Designing a minibinder against a bacterial restriction enzyme domain

A proline in a helical stretch, with phenylalanine and leucine nearby and acidic loops alongside, marked the binding site on a bacterial type I restriction enzyme R protein N-terminal domain-containing protein. All structures and binding changes here came from computation, and none from experiment.

Target sequence: MGFSNFKTEREVAKRFNLKTNSKPFIKLLPLKDIPDYKFEEIKENFKDPLSFLSESATCEDIIKPVLKVLDKHYPNFRVWSHVSYNVDPDNDLAGTPDFLIAPTTEIRGEFGIPPLCVIAAKKADRDQAWAQALAEMYAASTQGAAMCYAVVTTGEEWQFGKFDRENALFTKQMNKLSVLDDNDEPGNLQKLFDTLNWLFDKASKVEIIKE

Starting binder, 94 residues: MSREERIKRIRDQIMRLQAKISKIIMRNNIKGEFVEMQEKFIRQFKNGLLTYEEMAEEAKRIIEVAKTKEGKEWEEIRALLEKILEKLKELIAL

Co-folded model of the target and the binder:
């Protein structure tokens, strides 16, 4: 039944013989030239109670607008929303990731294989979100991605991971980036953009291993 | 502080309280009637579709639904809703 059948990252790691660890790897790359109207619109959405009433609202009002700002700075890649990604259905490596970052192709509507970052928008079930993200990253590695990145986010909190194909190693950064400060203001929004800019930059330079 | 500045401040306070409720809803995967009532309340309040008296009556109905629920998250939600009702009464008095 696909990526959603996995319940824990440990289950995925045992299933595909993967190693796991936890260590920081995220850095910042300043993202300049964000249009003021877009930055303020996103800040307003973070303060709007409607943005957090459902996963769908959060994806449309928070996560997708943030990702689309990055999308404009990386013309050889696009953010793909809720598209089918089917690699090996017999091994549950198939489904519909919330978002993918993948190269463009010459065929409109088709994303380039492999995706270089997978993004999961989850509410409360962090273990399942990481299980799905790991399975998706592993699937991308079987298609030649030397590294694949992952983002798991509630819109408010953002957590990061990566999968190293050569070493079959999943690394998760345990600390989370919170966009809202202690006063419920989006004071860390620029830090989120700088973090994602670093991540997109790294993803854009991933080697695709061919046979 | 002018009457209009005070109204804006109280409206902003209500929206912040509603945002806290939304985060509790998301963290606890709350679904159903309560969420639908919250969405409707927020849209009506933001867009000025109802008087503050009518909004206070809606808040009371939402509080009655929240009273039927158990759990720490619902204790927190009820406390926030009571603060919202209190702020609406302040707006009515202006």
């Amino acid at each position: 039944m696909g990526f959603s059948n996995f319940k824990t990252e440990r289950e995925v790691a045992k299933r595909f013989n993967l190693k796991t660890n936890s260590k920081p790897f995220i850095k910042l790359l300043p993202l300049k030239d964000i249009p003021d109207y877009k930055f303020e619109e996103i800040k307003e959405n973070f303060k709007d109670p409607l943005s957090f009433l459902s996963e769908s609202a959060t994806c449309e009002d928070i996560i997708k607008p943030v990702l689309k700002v990055l999308d404009k700075h990386y013309p050889n890649f696009r953010v793909w929303s809720h598209v089918s990604y089917n690699v090996d259905p017999d091994n549950d490596l198939a489904g519909t990731p919330d978002f993918l970052i993948a190269p463009t192709t010459e065929i409109r509507g088709e994303f380039g294989i492999p995706p270089l970052c997978v993004i999961a928008a989850k509410k409360a079930d962090r273990d399942q979100a990481w299980a799905q993200a790991l399975a998706e990253m592993y699937a991308a590695s079987t298609q030649g991605a030397a590294m694949c990145y992952a983002v798991v986010t509630t819109g408010e909190e953002w957590q990061f991971g990566k999968f190293d194909r050569e070493n079959a190693l999943f690394t998760k950064q345990m600390n989370k980036l919170s966009v809202l400060d202690d006063n419920d203001e989006p004071g860390n929004l620029q830090k989120l953009f700088d973090t994602l800019n670093w991540l997109f930059d790294k993803a854009s330079k991933v080697e695709i291993i061919k046979e | 502080m002018s009457r209009e500045e005070r109204i804006k401040r109280i409206r902003d306070q209500i929206m912040r309280l509603q945002a806290k409720i939304s985060k509790i809803i998301m963290r606890n995967n709350i679904k159903g009637e309560f969420v639908e009532m919250q969405e409707k309340f927020i849209r009506q309040f933001k867009n000025g579709l109802l008087t503050y008296e009518e909004m206070a009556e809606e808040a009371k109905r939402i509080i009655e639904v929240a009273k039927t629920k158990e759990g720490k998250e619902w204790e927190e939600i009820r406390a926030l809703l009571e603060k919202i009702l209190e702020k609406l009464k302040e707006l009515i008095a202006l």

The binder's first helix lay across target Pro49 and Phe52, and its second covered Leu50 and Leu53. Each mutant was built on, and compared with, the working design, the best so far. Replaced residues are always the binder's, and their partners the target's.

In p.Val35Tyr+p.Glu39Tyr, both original helix 2 residues had touched Leu53, and Glu39 also Leu50. The predicted affinity roughly equalled that of the starting design, which stayed. The tyrosines met the same leucines, so their extra bulk apparently bought little.

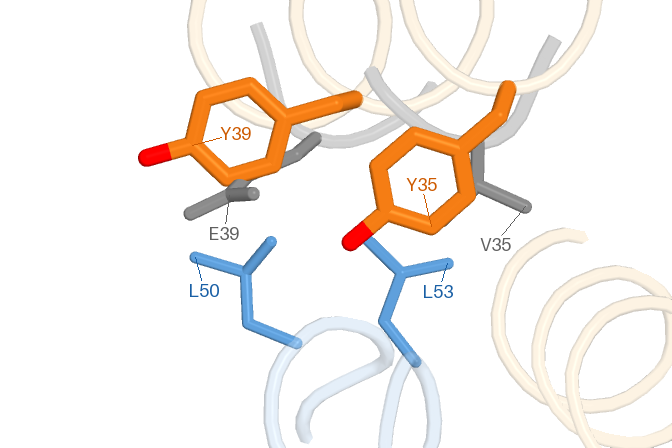
Replacements p.Val35Tyr+p.Glu39Tyr beside target Leu50 and Leu53, with old side chains gray, new ones orange and target residues blue. Here and below, any dashes link polar atoms that lie close in one sampled model; a bond that most other predictions lack is treated as absent in the text.

Mutant p.Gln18His+p.Lys20Val changed helix 1, where Gln18 had rested on Pro49 and Lys20 had grazed Asp184. Its modelled bond with the target was far weaker, and it was dropped. The binder shifted, His18 found no steady partner, and Val20 met Ala57. Losing a positive charge near Asp184 may have contributed.

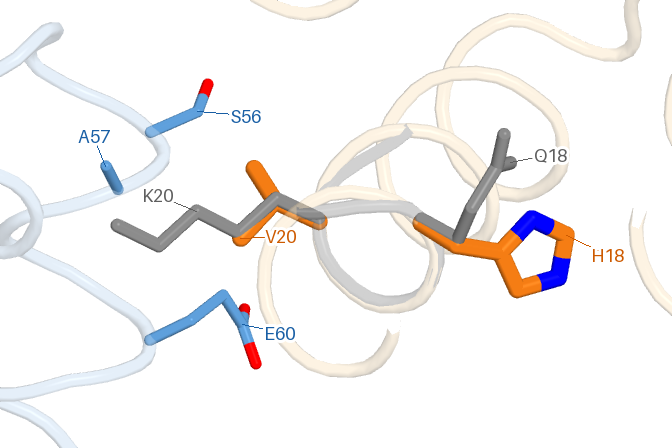
Replacements p.Gln18His+p.Lys20Val near target Ser56, Ala57 and Glu60, with the old binder superposed on the new pose.

In p.Ala19Phe+p.Gln38Arg, Ala19 had sat against Pro49 and Gln38 had skimmed Leu53. The pair severely compromised predicted affinity and was discarded. No reliable binding pose emerged; a rigid ring at 19 or a charge beside the leucine could have been responsible.

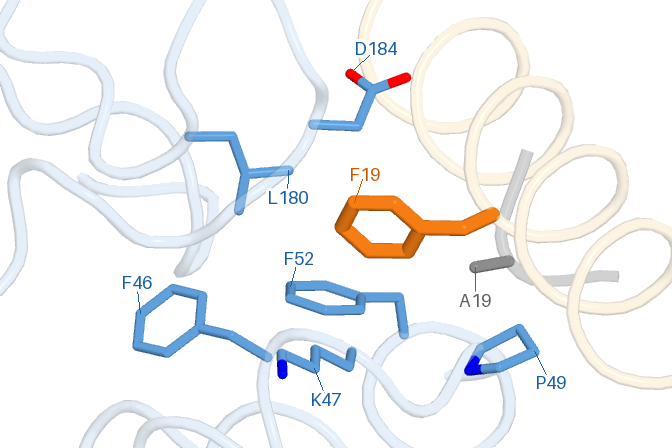
Replacement p.Ala19Phe with target Phe46, Lys47, Pro49, Phe52, Leu180 and Asp184.

Mutant p.Gln18Val+p.Ala19Met replaced two neighbours of Pro49. Its computed affinity about matched the working design's, and it was not kept. Val18 held Pro49, while flexible Met19 also reached Lys47, Asp48 and Phe52. Contacts lost elsewhere, from binder Ser22 to Phe52 and Lys23 to Glu156, may have offset this.

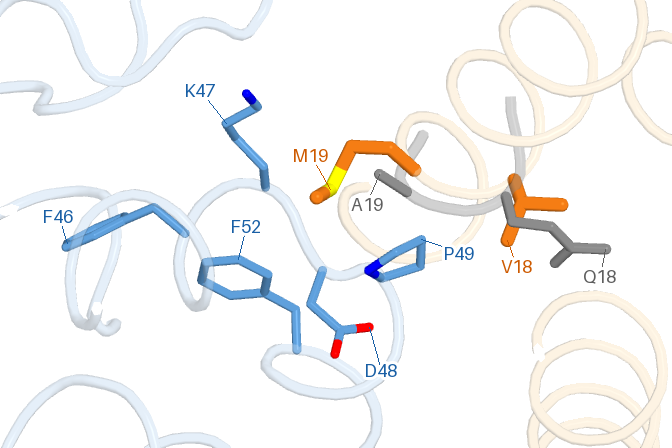
Replacements p.Gln18Val+p.Ala19Met with target Phe46 through Pro49 and Phe52.

In p.Met26Trp+p.Arg43Lys, Met26 had contacted Phe52 and Lys123, and Arg43 had leaned on Leu50. The bond was predicted to be about as strong as before, so the working design stood. Trp26 spread to Ser54, Glu55, Thr58 and Lys122 and hydrogen-bonded to the Thr154 backbone, while Lys43 kept Leu50. The added contacts did not explain the flat result.

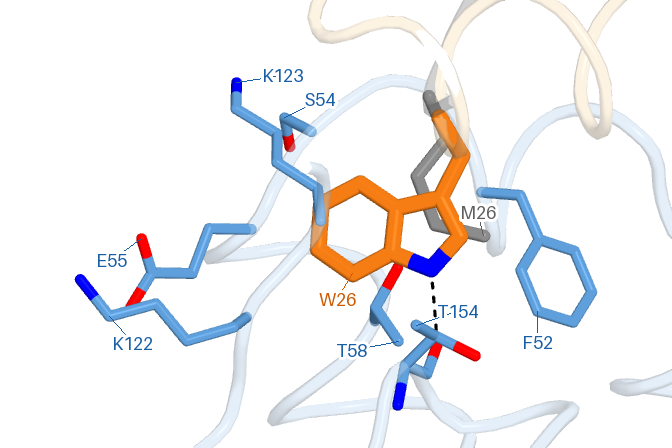
Replacement p.Met26Trp with target Phe52, Ser54, Glu55, Thr58, Lys122, Lys123 and Thr154.

Mutant p.Lys20Asn+p.Glu39Met altered the lysine bordering Asp184 and the glutamate over Leu50 and Leu53. It sharply cut expected affinity and was set aside. The complex could not be placed with confidence, leaving either replacement suspect.

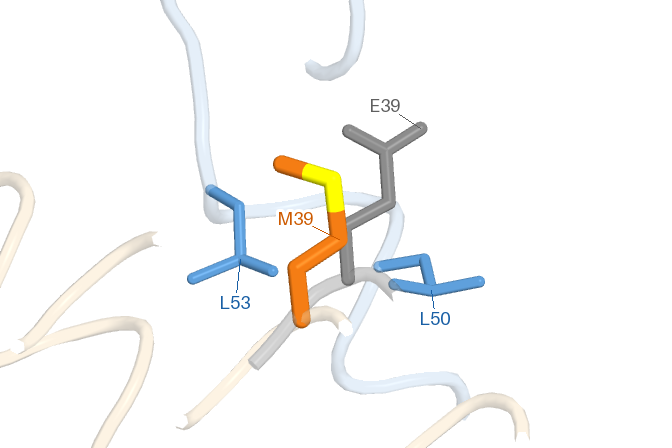
Replacement p.Glu39Met with target Leu50 and Leu53.

In p.Lys20Ile+p.Ile42Val, Lys20 had lain at the edge of Asp184, and Ile42 against Pro49 and Leu50. Predicted affinity trailed far behind the working design's, which was retained. Both new residues kept the old partners, so contacts explained little. Every mutant that removed Lys20 fared badly, suggesting its charge mattered, although it was never replaced alone.

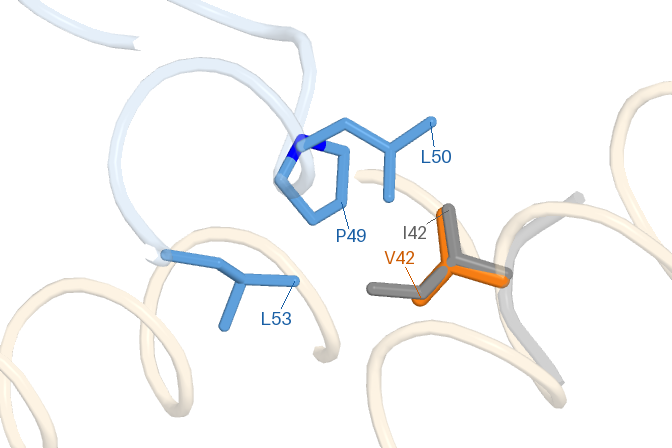
Replacement p.Ile42Val with target Pro49, Leu50 and Leu53.

Mutant p.Gln18Met+p.Arg27His changed the glutamine on Pro49 and an arginine that brushed Ala124. Its modelled bond was stronger, and it became the working design. Met18 stayed on Pro49, His27 still only brushed Ala124, and binder Ser22 moved its packing from Pro49 to Leu53. Methionine plausibly suited the nonpolar proline ring, but neither replacement was isolated.

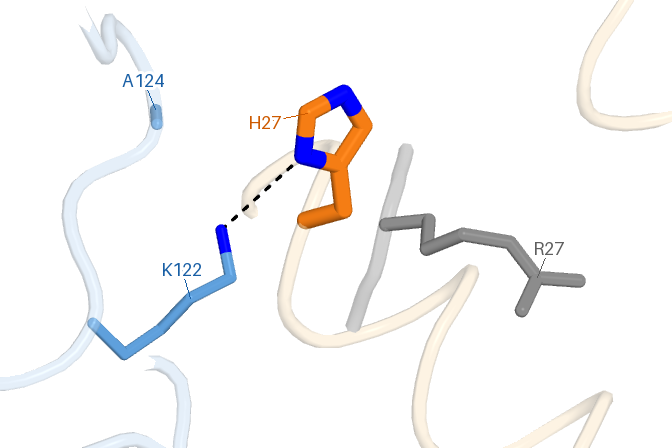
Replacement p.Arg27His with target Lys122 and Ala124.

In p.Lys23Arg+p.Lys46Asp, Lys23 had touched Phe52 and formed a salt bridge with Glu156, while Lys46 had paired with Asp48. The changes compromised predicted affinity and were dropped. Arg23 switched its salt bridge to Asp184, and Asp46 had no lasting contact. Facing Asp48 with another acid probably turned attraction into repulsion.

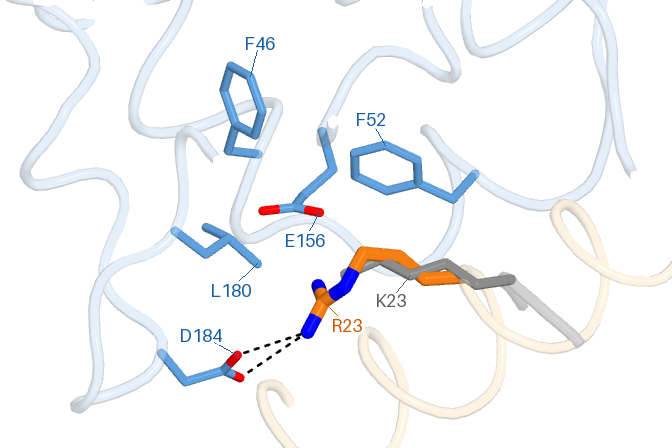
Replacement p.Lys23Arg with target Phe46, Phe52, Glu156, Leu180 and Asp184.

Mutant p.Glu39Lys+p.Lys46Arg replaced the glutamate on Leu53 and the lysine paired with Asp48. Its computed affinity fell short of the working design's, and it was not adopted. Lys39 touched Leu50 and Leu53, and Arg46 preserved the salt bridge, so the contacts offered no clear cause.

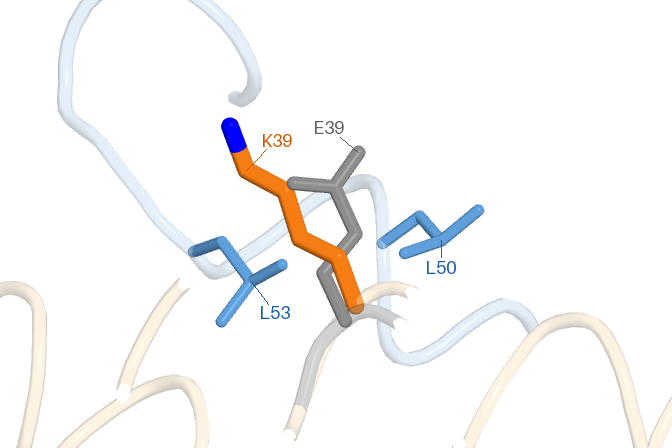
Replacement p.Glu39Lys with target Leu50 and Leu53.

In p.Ala19Arg+p.Met26Trp+p.Gln38Phe, Ala19 had touched Pro49, Met26 had lain along Phe52, Ser54 and Glu55, and Gln38 had lacked a steady partner. The predicted bond was stronger, making this the working design. Arg19 stretched over Lys47, Asp48, Pro49 and Phe52, hydrogen-bonded to the Lys47 and Asp184 backbones, and formed a salt bridge with Asp184. Trp26 extended to Thr58, Lys123 and Thr154, and Phe38 covered Leu53. Arginine's long stem and charged tip seemed to suit a nonpolar patch with an acidic rim, though the credit was shared.

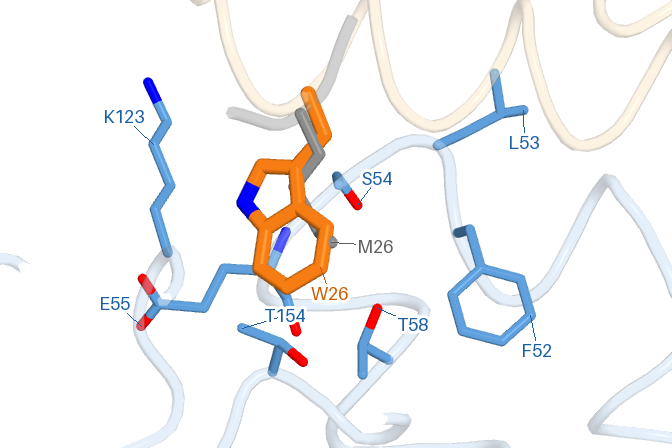
Replacement p.Met26Trp with target Phe52 through Glu55, Thr58, Lys123 and Thr154.

Mutant p.Ser22Trp+p.Glu39Ile changed the glutamate on Leu53 and a serine that nestled against Phe52 and Leu53, hydrogen-bonded to the Pro49 backbone. It greatly reduced expected affinity and was discarded. No dependable pose was found. Tryptophan was probably too large for the serine's niche, although Ile39 could have contributed.

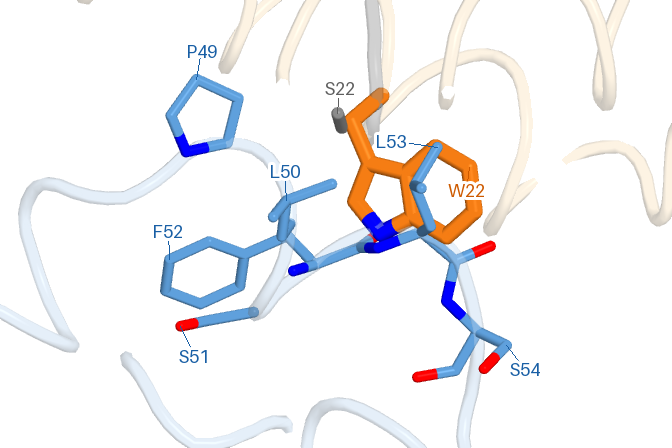
Replacement p.Ser22Trp with target Pro49 through Ser54, the mutant superposed on the earlier design's pose.

In p.Arg19Met+p.Arg43Lys+p.Ala59Leu, Arg19 had linked Lys47 and Asp184 while covering Pro49 and Phe52, Arg43 had touched Leu50, and Ala59 in helix 3 had no regular partner. Predicted affinity trailed the working design's, which stayed. Met19 kept the packing but lost the hydrogen bonds and salt bridge, the likeliest cost. Lys43 still met Leu50, and Leu59 gained no partner.

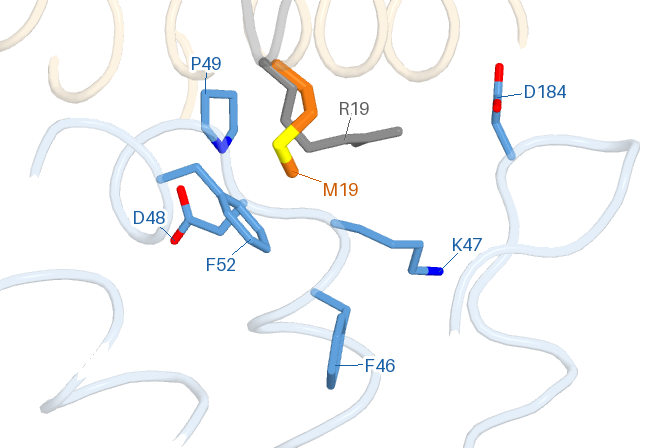
Replacement p.Arg19Met with target Phe46 through Pro49, Phe52 and Asp184.

Mutant p.Ser22Ala+p.His27Gln+p.Arg43Lys altered the serine bonded to Pro49, the histidine now against Lys123, and the arginine on Leu50. Its modelled bond was weaker, and it was dropped. Ala22 fitted among Pro49, Phe52 and Leu53 but lacked the hydrogen-bonding hydroxyl, Gln27 only skimmed Lys123 and Ala124, and Lys43 held Leu50. The losses at 22 and 27 could each have mattered.

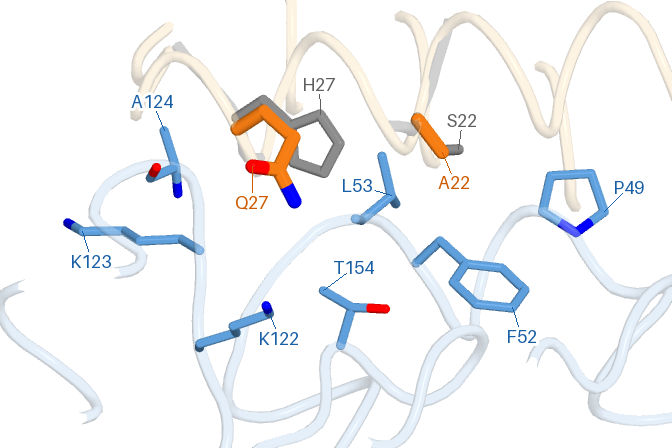
Replacements p.Ser22Ala+p.His27Gln with target Pro49, Phe52, Leu53, Lys122 through Ala124 and Thr154.

In p.Lys23Met+p.Trp26Arg, Lys23 had paired with Glu156, and Trp26 had spanned Leu53 through Glu55, Thr58, Lys123 and Thr154. The pair boosted predicted affinity and was carried forward. Met23 lay against Phe52 and Glu156. Arg26 took over the Glu156 salt bridge and hydrogen-bonded to Thr58 and the Thr154 backbone. Elsewhere, binder Lys20 paired with Asp184, and Arg19 moved a backbone hydrogen bond from Lys47 to Phe46. The replacements appeared complementary, with charge moving into a polar pocket and methionine covering the aromatic ring.

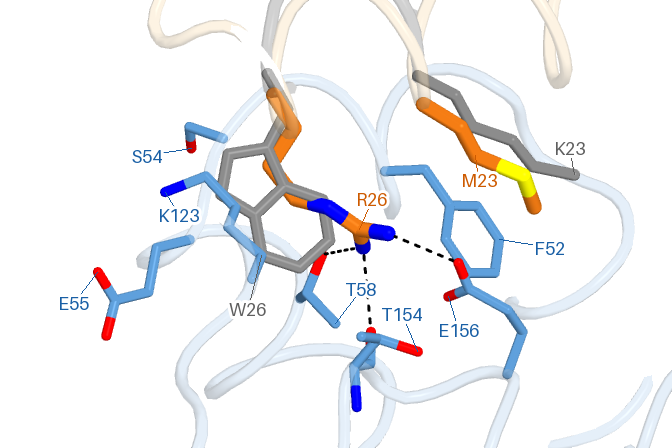
Replacements p.Lys23Met+p.Trp26Arg with target Phe52, Ser54, Glu55, Thr58, Lys123, Thr154 and Glu156.

In p.Arg19Ala+p.Phe38Met, Arg19 had bonded to the Phe46 and Asp184 backbones and touched Pro49, Phe52 and Leu180, while Phe38 had covered Leu53. Computed affinity fell far below the working design's, and the mutant was dropped. Ala19 reached only Pro49, Met38 scarcely met Leu53, and binder Arg26 lost its hydrogen bond to Thr154. Shrinking both side chains probably loosened the wider interface.

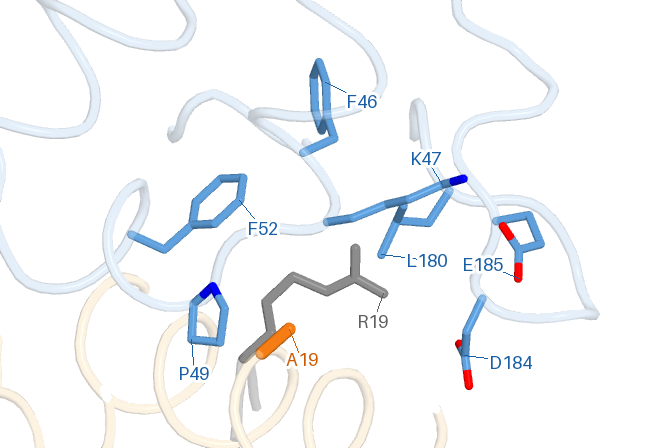
Replacement p.Arg19Ala with target Phe46, Lys47, Pro49, Phe52, Leu180, Asp184 and Glu185.

The best design overall carried p.Gln18Met+p.Ala19Arg+p.Lys23Met+p.Met26Arg+p.Arg27His+p.Gln38Phe. It was predicted to bind far better than the start, with a confidently modelled interface.

Final sequence: MSREERIKRIRDQIMRLMRKISMIIRHNNIKGEFVEMFEKFIRQFKNGLLTYEEMAEEAKRIIEVAKTKEGKEWEEIRALLEKILEKLKELIAL

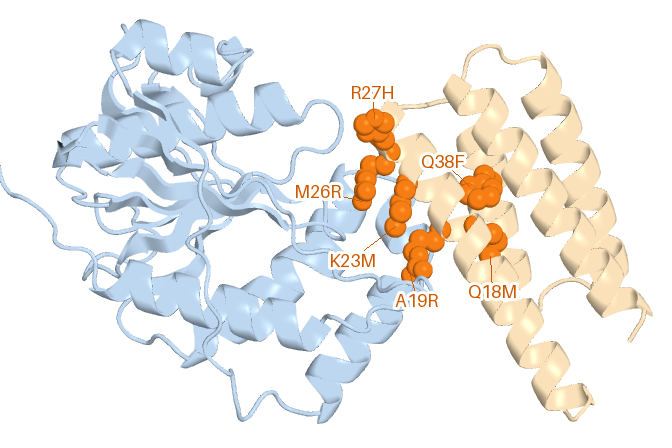
The final complex, with the target pale blue, the binder pale orange and side chains differing from the start as orange spheres.

The predictions favored nonpolar cover for the target's Pro49, Leu50, Phe52 and Leu53, supplied by binder Met15, Met18, Met23, Ile25, Val35, Phe38 and Ile42. Amid these, position 22 did best as a small serine bonded to the Pro49 backbone. Around them, the predictions favored long, positive side chains: Arg19 reaching the Phe46 and Asp184 backbones, Arg26 engaging Thr58, Thr154 and Glu156, and Arg16, Lys20 and Lys46 pairing with Glu185, Asp184 and Asp48, respectively. Binder His27 added a hydrogen bond to the Lys123 backbone.

They disfavored mutants that removed Lys20 or Arg19, put a bulky ring at 19 or 22, or set an acid opposite Asp48, and no mutant replacing Glu39 came out ahead. Because replacements always came in groups, these preferences remained inferences about each position.